Target, a TRAM domain-containing protein: MTDRSGTYTVVEPCNDHGTTTLREHPRNSTVHVVEYGDSEVESALSDLDAGTVVRVELEREGRRGNAWRAETAQPVSADPA

Starting antibody Fv: VH: QVQLVQSGAEVKKPGSSVKVSCKASGGSIRNEAISWVRQAPGQGLEWMGWILPKSGTTNYAQKFQGRVIITADESSNTAYMELNSLKSEDTAVYYCAKNIRYGRYYDGEILLNRIDIWGQGTMVTVSS VL: DIVLTQTPLSLPVSLGDQASISCRSSQSLLDDDGNNYLHWYLQKPGQSPKLLIYKGSRRASGVPDRFSGSGSGTDFTLKISRVEAEDLGVYFCSQTLSSNQITFGAGTKLELK

Backbone model:
């Protein structure tokens, strides 16, 4: 069961410490992804540039606040005009 | 999906070195976390170390410290494990494998989570 | 090092049986984040290991419902509700509580009677 699903902008892609920082549309709130459903999801969030728009499905991770697990991640293809 | 393909089997003499390659396809090795794990015939699994190719950061199991060198080459999309001063007990299948990282939000430590993707293995036989 | 002790080392079964495999850790694998850093792998004959369960109880992508993990702290169990032929092989538990001390249990061979 997904806690949040929607469109996010990458603020910081998955770093060496395993954390991806996303900004939620349209609320403009920040979430931290600290766990990944599989390697495909982790690699997708690692390979994106800051500013990229992604669609993700998130679950709350553990008991620490504002930490999330990404179950899916799909970049939204947005060609420059 | 990243796939890991390793170099072929090798037969080595005691005292020599071996360097096993692990080529990634379907994605860049740069942003991955790569472990090396070995398995002696009929035995269990033994973790040797990992590398984060982006930063070049490595960690080695204490047992292998001083004998193992793990490297990565982004231009060839390949990780390498070199084991020196080989002994007969080093006869094993050597695996490269991709870990998923875990971001401990309040810790500064790099945590490698479970291994999700394994290479096919490389048999290294050490005999005189 | 954190030592993982698996029991039994060999588990003979008939197809359709329920199977249960234990992994006991020399130290608690439960972290302050509420997660257990204990994972389960299956290695079928002639193949590389494959991930089944992570963080104690979470099934990896594509793993059938008949596999379940339970336990916390130092005692963990992997159960197979109905063993199928494709489930035969060696099961390993592994811990990743420390980034420089990943360890594995010795394995449990699931084999036909």
């Amino acid at each position: 069961m997904t806690d949040r699903s929607g469109t996010y902008t990458v603020v910081e892609p998955c770093n060496d410490h395993g954390t991806t920082t996303l900004r939620e549309h349209p609320r403009n709130s920040t979430v931290h992804v600290v766990e990944y459903g599989d390697s495909e999801v982790e690699s997708a969030l690692s390979d994106l540039d800051a500013g990229t728009v992604v669609r993700v499905e998130l679950e709350r991770e553990g008991r620490r606040g504002n930490a999330w697990r990404a179950e899916t991640a799909q970049p939204v293809s947005a060609d420059p005009a | 999906q990243v796939q890991l393909v390793q170099s072929g089997a090798e037969v080595k003499k005691p005292g020599s070195s071996v360097k096993v390659s692990c080529k990634a396809s379907g994605g860049s090795i740069r942003n991955e976390a790569i472990s090396w794990v070995r398995q002696a015939p009929g035995q269990g699994l033994e973790w040797m170390g990992w590398i984060l190719p982006k930063s070049g950061t490595t960690n080695y199991a204490q047992k292998f410290q001083g004998r193992v060198i793990i490297t990565a080459d982004e231009s060839s999309n390949t990780a390498y494990m070199e084991l020196n001063s080989l002994k007969s007990e080093d006869t094993a299948v050597y695996y490269c494998a991709k870990n998923i990282r875990y971001g401990r939000y309040y810790d500064g430590e790099i945590l490698l989570n479970r291994i999700d993707i394994w290479g096919q293995g490389t048999m290294v036989t050490v005999s005189s | 090092d954190i030592v993982l002790t698996q029991t039994p080392l060999s588990l003979p079964v008939s197809l359709g049986d329920q199977a249960s495999i234990s992994c006991r850790s020399s130290q608690s694998l439960l972290d302050d984040d509420g997660n257990n850093y204990l994972h389960w792998y299956l290695q079928k004959p002639g193949q590389s290991p494959k991930l089944l369960i992570y963080k104690g109880s979470r099934r990896a992508s594509g793993v059938p419902d008949r596999f379940s993990g339970s336990g916390s702290g130092t005692d963990f169990t992997l159960k197979i509700s109905r063993v199928e032929a494709e489930d035969l092989g060696v099961y390993f538990c592994s811990q990743t509580l420390s980034s420089n001390q990943i360890t594995f249990g010795a394995g449990t061979k699931l084999e036909l009677k």

The site is a largely acidic surface made up of a loop around Asp16 and His17, a stretch from Val34 to Asp38, helical residues from Ser39 to Asp47, and a loop from Glu61 to Asn66. VH CDR-H3 spans the middle, with CDR-H1 at the helical end and VL beside Glu35 and Glu61. Binder residues carry a VH or VL label, unlabelled residues are the target's, and numbering is sequential along each chain.

All structures and binding outcomes here are computed, not measured. Each design is compared with the parent sequence, meaning the best one so far.

Q: Would VH I100L/Y105P be a stronger or a weaker candidate for binding?

A: Weaker, the prediction suggests. In CDR-H3, VH Leu100 keeps isoleucine's contacts with Tyr36, Asp38 and Ser39 and adds Glu42. VH Pro105 gives up tyrosine's packing against His32 and only grazes Val34, while VH Tyr102 loses Glu61. Either mutation could have disturbed the loop's fit.

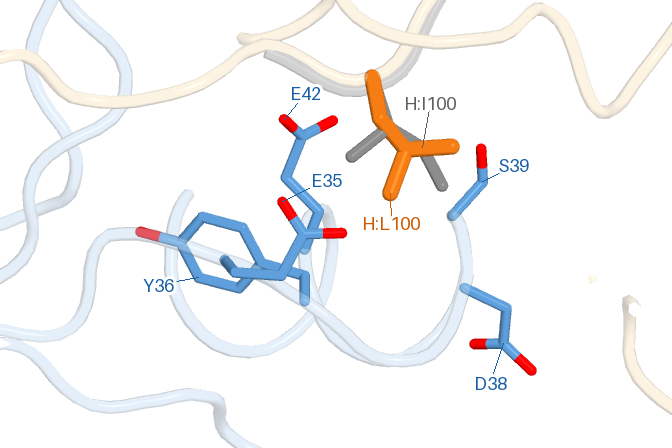
VH I100L beside target Tyr36, Asp38, Ser39 and Glu42, with the old side chain gray, the new one orange and the target blue. In every panel, a dashed line is a polar contact in that particular model; a bond that most other predictions lack is treated as absent in the text.

Q: Any binding penalty from VH Y102F/Y105H?

A: Yes, a predicted penalty. VH Tyr102 lies against Val34, Glu35 and Glu61, whereas phenylalanine makes only glancing contacts, perhaps because the hydroxyl suits those acidic neighbours. VH His105 leaves His32, and VH Gly108 and VH Ile110 lose their hold on His17.

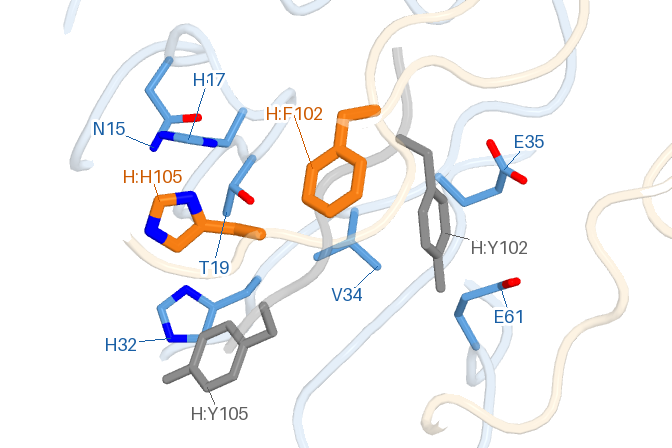
VH Y102F/Y105H with target His17, His32, Val34, Glu35 and Glu61.

Q: Is the effect of VH S28R/K54R on affinity enhancing, neutral or detrimental?

A: Enhancing, as modelled. In CDR-H1, VH Arg28 just reaches Asp47, where serine had no steady contact. In CDR-H2, VH Lys54 only brushed Asp16, but arginine hydrogen-bonds to the Cys14 backbone. Long, positive side chains plausibly suit these acidic edges. This design becomes the parent sequence.

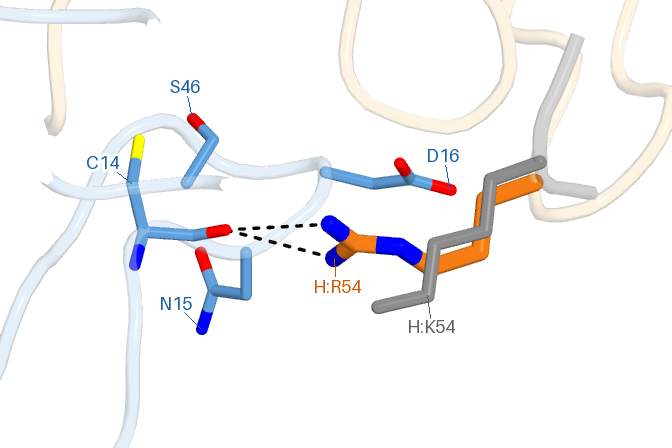
VH K54R near target Cys14, Asn15 and Asp16.

Q: What is the binding outcome of VH N31Q/K98H?

A: A large predicted reduction, with no reliable placement of the binder. In the parent sequence, VH Asn31 hydrogen-bonds to Asp47 and the Ser46 backbone, and VH Lys98 forms a salt bridge with Glu42. Glutamine may overshoot, while the shorter, mostly neutral histidine is an unlikely substitute for lysine.

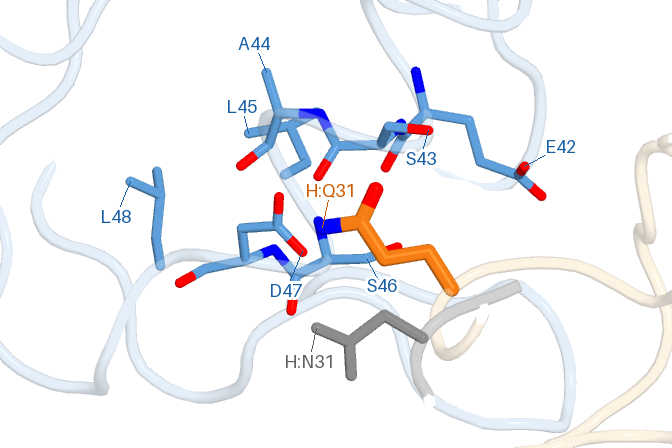
VH N31Q, laid onto the earlier design's pose, near target Ser46 and Asp47.

Q: What happens to affinity when VH D116N and VL R58L are introduced?

A: Predicted affinity falls sharply, and the pose becomes uncertain. VH Asp116 hydrogen-bonds to both the side chain and backbone of Ser39, a job asparagine may do less well. In CDR-L2, leucine cannot replace the salt bridges from VL Arg58 to Glu35 and Glu61.

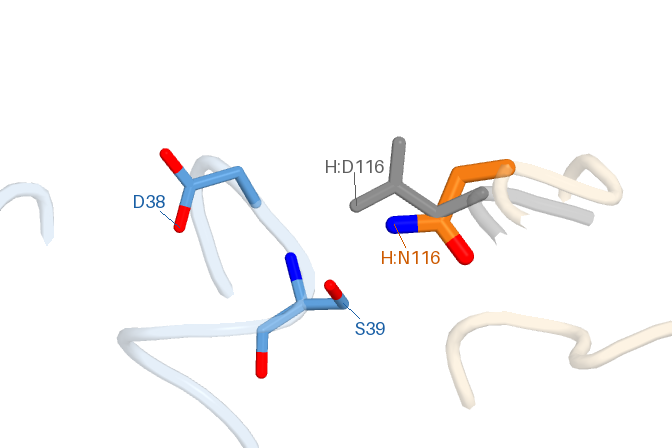
VH D116N beside target Asp38 and Ser39.

Q: Is the binder worse than the parent sequence after VL Y54F/R58K?

A: Yes, it is expected to bind worse. Framework residue VL Tyr54 loses its light contact with Glu35 and Gly37 on becoming phenylalanine. VL Lys58 stays near the like-charged Arg69 but loses the salt bridges to Glu35 and Glu61. Charge alone seems insufficient without arginine's reach and broad tip.

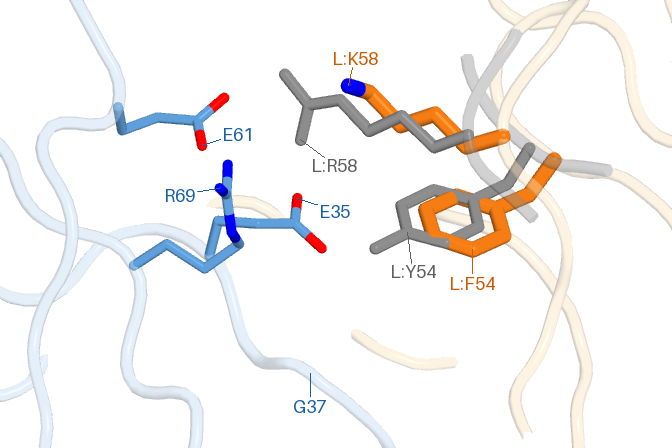
VL Y54F/R58K with target Glu35, Gly37, Glu61 and Arg69.

Q: Would VH G103S/N113M make a stronger or a weaker candidate?

A: Weaker, by prediction. VH Ser103 keeps glycine's backbone hydrogen bond with Val34 and adds a bond to Thr19, while VH Met113 drops asparagine's bond to Glu35. VH Arg101 also loses Asn15 and Gly18, and VH Tyr102 loses Val34, so a side chain at VH position 103 may displace its neighbours.

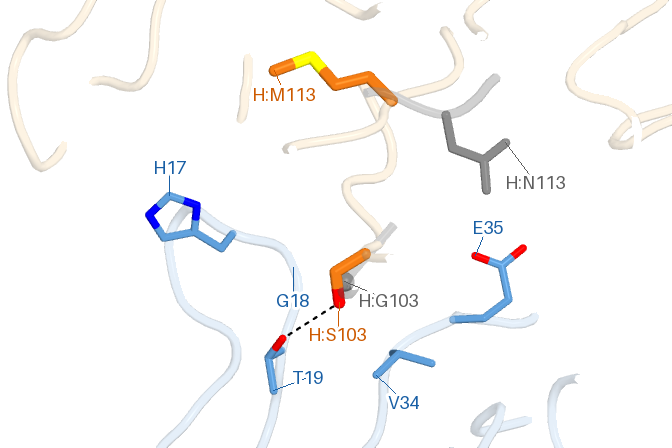
VH G103S/N113M with target Gly18, Thr19, Val34 and Glu35.

Q: Does binding pay a penalty for VH R54Y and VL G34Q?

A: Yes, a large one in the model. VH Tyr54 loses arginine's bond to the Cys14 backbone and merely skims Asp16, and the salt bridge from VH Arg101 to Asp16 disappears. In CDR-L1, VL Gln34 rests against Arg63 more fully than glycine did, evidently without making up the loss.

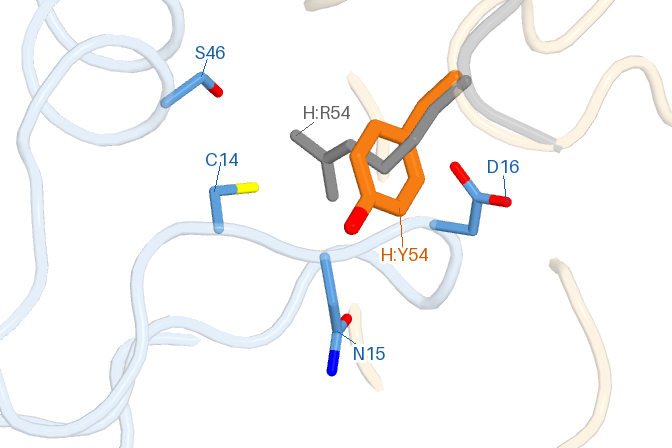
VH R54Y near target Cys14, Asn15 and Asp16.

Q: Is VH G108P/D116L enhancing, neutral or detrimental?

A: Strongly detrimental in the prediction, which finds no dependable pose. VH Gly108 bonds to His17 through its backbone, which proline would constrain and strip of its amide hydrogen. Leucine cannot make the side-chain hydrogen bonds of VH Asp116 to Ser39. Both designs altering that aspartate fare very poorly, though each carries a second mutation.

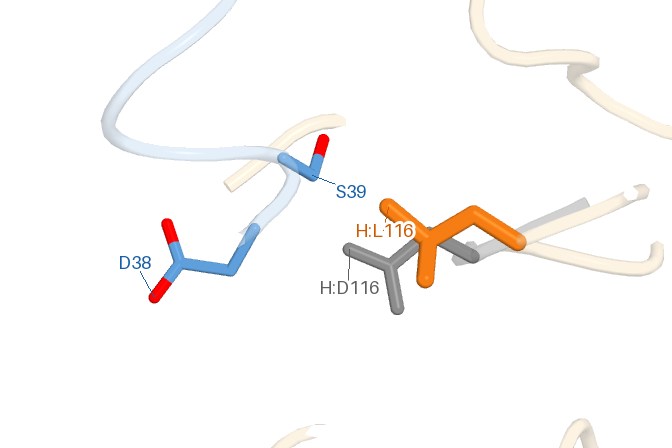
VH D116L beside target Asp38 and Ser39.

Q: What comes of VH Y106F with VL D32E?

A: No meaningful shift in predicted binding. Neither ring at VH position 106 has a steady target contact, and VL Glu32 gives up only aspartate's faint contacts with Arg63 and Arg64. These conservative swaps seem to have little to disturb.

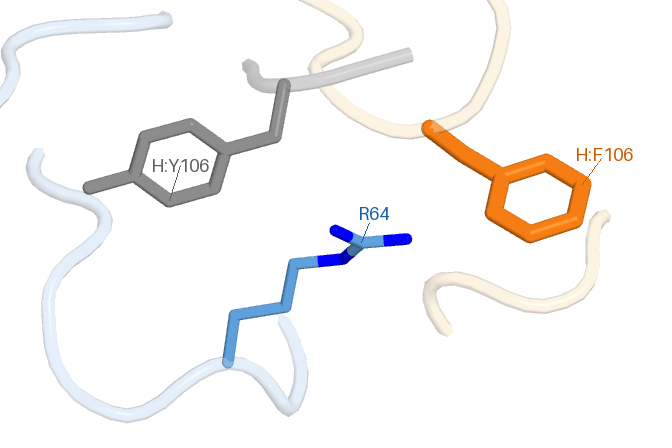
VH Y106F near target Arg64, with the old binder laid onto the new pose.

Q: How does affinity respond to VH R54V and VL D33A?

A: Computed affinity falls. Valine cannot supply the side-chain hydrogen bond to Cys14, and both VH Ser55 and VH Arg101 lose their bonds to Asp16. VL Ala33 sheds only slight contacts with Gly62, Arg63 and Arg64. As with tyrosine, replacing VH Arg54 appears to loosen the grip around Asp16.

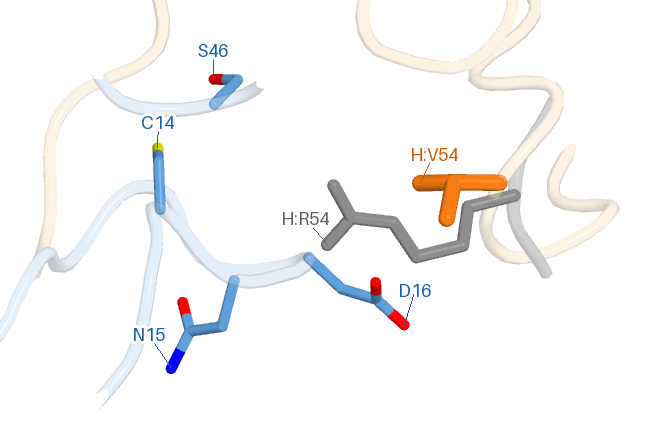
VH R54V near target Cys14, Asn15 and Asp16.

Q: Does VH N31K/Y106I bind worse than the parent sequence?

A: Yes, it is predicted to bind far worse. VH Lys31 keeps the bond to the Ser46 backbone and gains a salt bridge with Asp47, while VH Ile106 just grazes Arg64. However, VH Leu52, VH Ser55 and VH Arg101 all lose interactions with Asp16. An attractive new charge pair may come at the expense of the fit elsewhere.

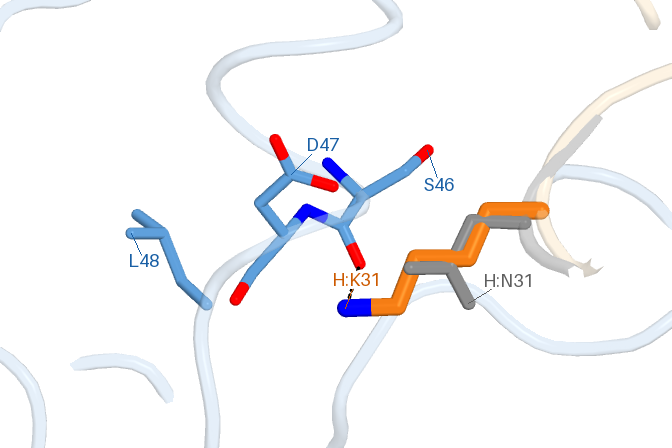
VH N31K beside target Ser46, Asp47 and Leu48.

Q: Would VH S55G with VL G34Q be a stronger or a weaker candidate?

A: Neither; it looks equivalent in the model. VH Gly55 loses serine's hydrogen bond to Asp16, and VH Arg101 loses its salt bridge there, but VH Arg28 engages Asp47 more closely, perhaps compensating. VL Gln34 only brushes Arg63. Its tolerance here points to VH R54Y as the likelier cause of that earlier drop.

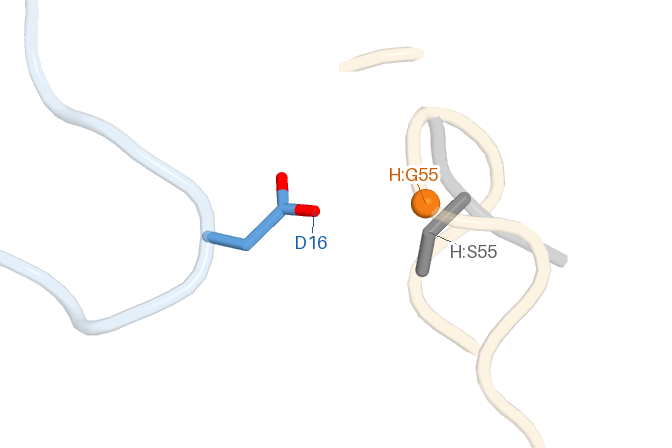
VH S55G beside target Asp16.

Q: Any binding penalty from VH R104E/Y105N?

A: Yes, a heavy predicted penalty. VH Arg104 only skims His17, while glutamate lies loosely near Val34, Glu61 and Arg63. VH Asn105 loses tyrosine's light contacts, and VH Gly108 loses its bond to His17. Reversing a charge over an acidic surface is a plausible cause, although these faint contacts hardly explain the size of the drop.

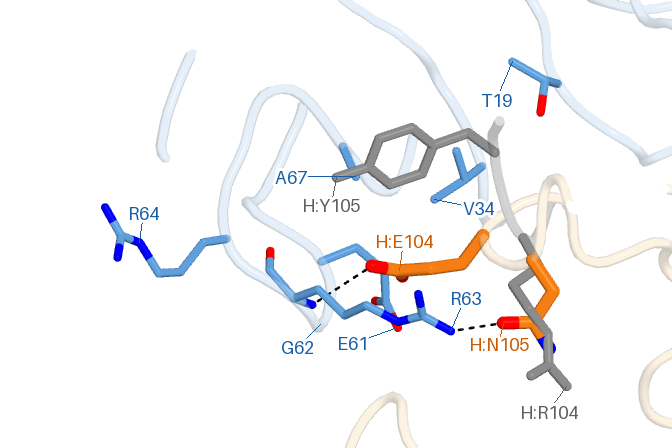
VH R104E/Y105N with target Val34, Glu61, Arg63 and Arg64.

Q: Is VH N113S with VL N35Y enhancing, neutral or detrimental?

A: Predicted to be enhancing. VH Ser113 gives up asparagine's bond to Glu35. In CDR-L1, VL Tyr35 retains the hydrogen bond to Glu61, lays its ring against Glu61 and Gly62, and bonds to the Gly62 backbone. VL Tyr54 also gains a bond to Arg69. The new tyrosine looks like the main contributor, though it is not tested alone. This design becomes the parent sequence.

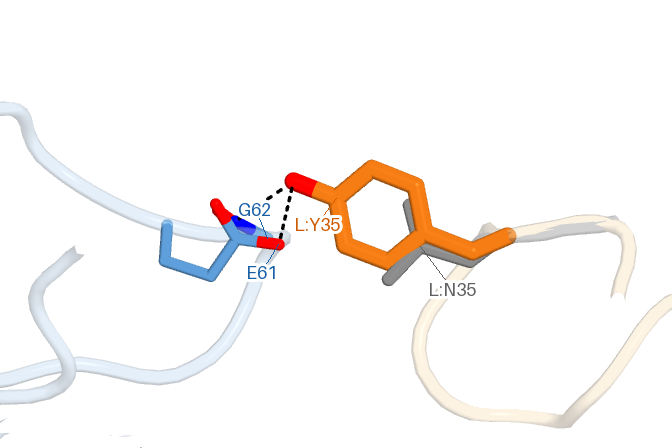
VL N35Y beside target Glu61 and Gly62.

Q: What is the binding outcome of VH A33L/G108D?

A: No meaningful predicted shift. Neither residue at VH position 33 makes steady contact, and VH Asp108 preserves the backbone bond to His17. VH Arg54 gains a salt bridge with Asp16 while VH Ser55 loses its bond there, among other exchanges that seem to cancel.

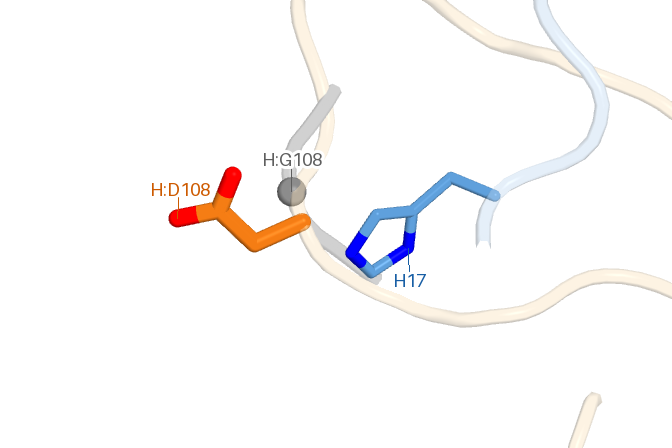
VH G108D beside target His17.

Q: What happens to affinity with VH Y105P/G108D?

A: Modelled affinity holds steady. VH Pro105 trades tyrosine's scattered light contacts for packing against Val34, and VH Asp108 again keeps the backbone bond to His17. Proline's tolerance here casts suspicion on VH I100L in the first design, although the surrounding sequence differs.

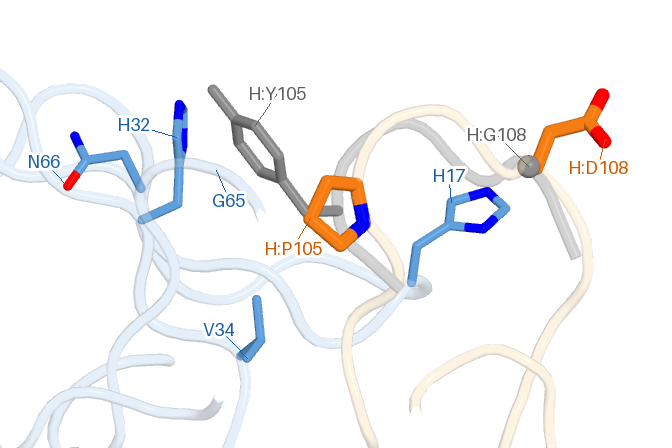
VH Y105P/G108D with target His17, His32, Val34 and Asn66.

The best design overall carries VH S28R/K54R/N113S and VL N35Y. It has a confidently modelled interface and is predicted to bind better than the starting Fv.

Final sequence: VH: QVQLVQSGAEVKKPGSSVKVSCKASGGRIRNEAISWVRQAPGQGLEWMGWILPRSGTTNYAQKFQGRVIITADESSNTAYMELNSLKSEDTAVYYCAKNIRYGRYYDGEILLSRIDIWGQGTMVTVSS VL: DIVLTQTPLSLPVSLGDQASISCRSSQSLLDDDGYNYLHWYLQKPGQSPKLLIYKGSRRASGVPDRFSGSGSGTDFTLKISRVEAEDLGVYFCSQTLSSNQITFGAGTKLELK

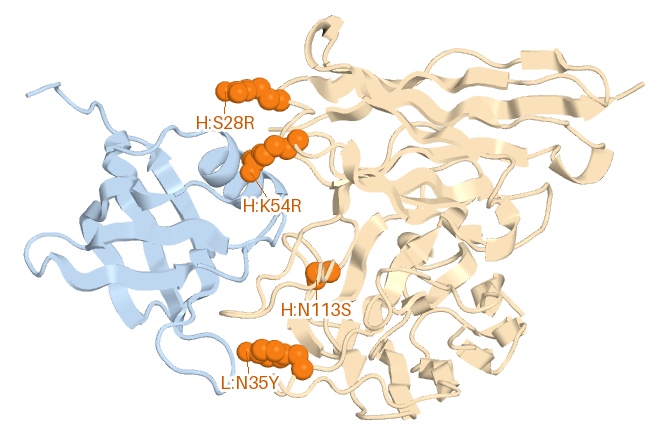
The final complex, with the target pale blue, the binder pale orange and side chains that differ from the start as orange spheres.

For this target, the predictions favor well-placed positive side chains. VH Lys98 and VH Arg101 meet Glu42, with the arginine also reaching Asp16, while VH Arg114, VL Lys55 and VL Arg58 serve the Glu35 and Glu61 patch. At the edges, they favor arginine at VH positions 28 and 54, and a tyrosine at VL position 35 that can both pack and hydrogen-bond.

They also favor keeping the short polar side chains of VH Asn31 at Ser46 and Asp47 and of VH Asp116 at Ser39, along with the close fit of VH Ile100, VH Tyr102 and VH Gly103. VH positions 33, 55 and 108 and VL positions 32 and 34 tolerate some substitutions. The changes to avoid, with the caveat that all were tested in pairs, are lengthening VH Asn31, neutralizing VH Asp116, replacing VH Arg54 with an uncharged residue, shortening VL Arg58, removing or reversing positive charges in CDR-H3, and putting proline at VH position 108.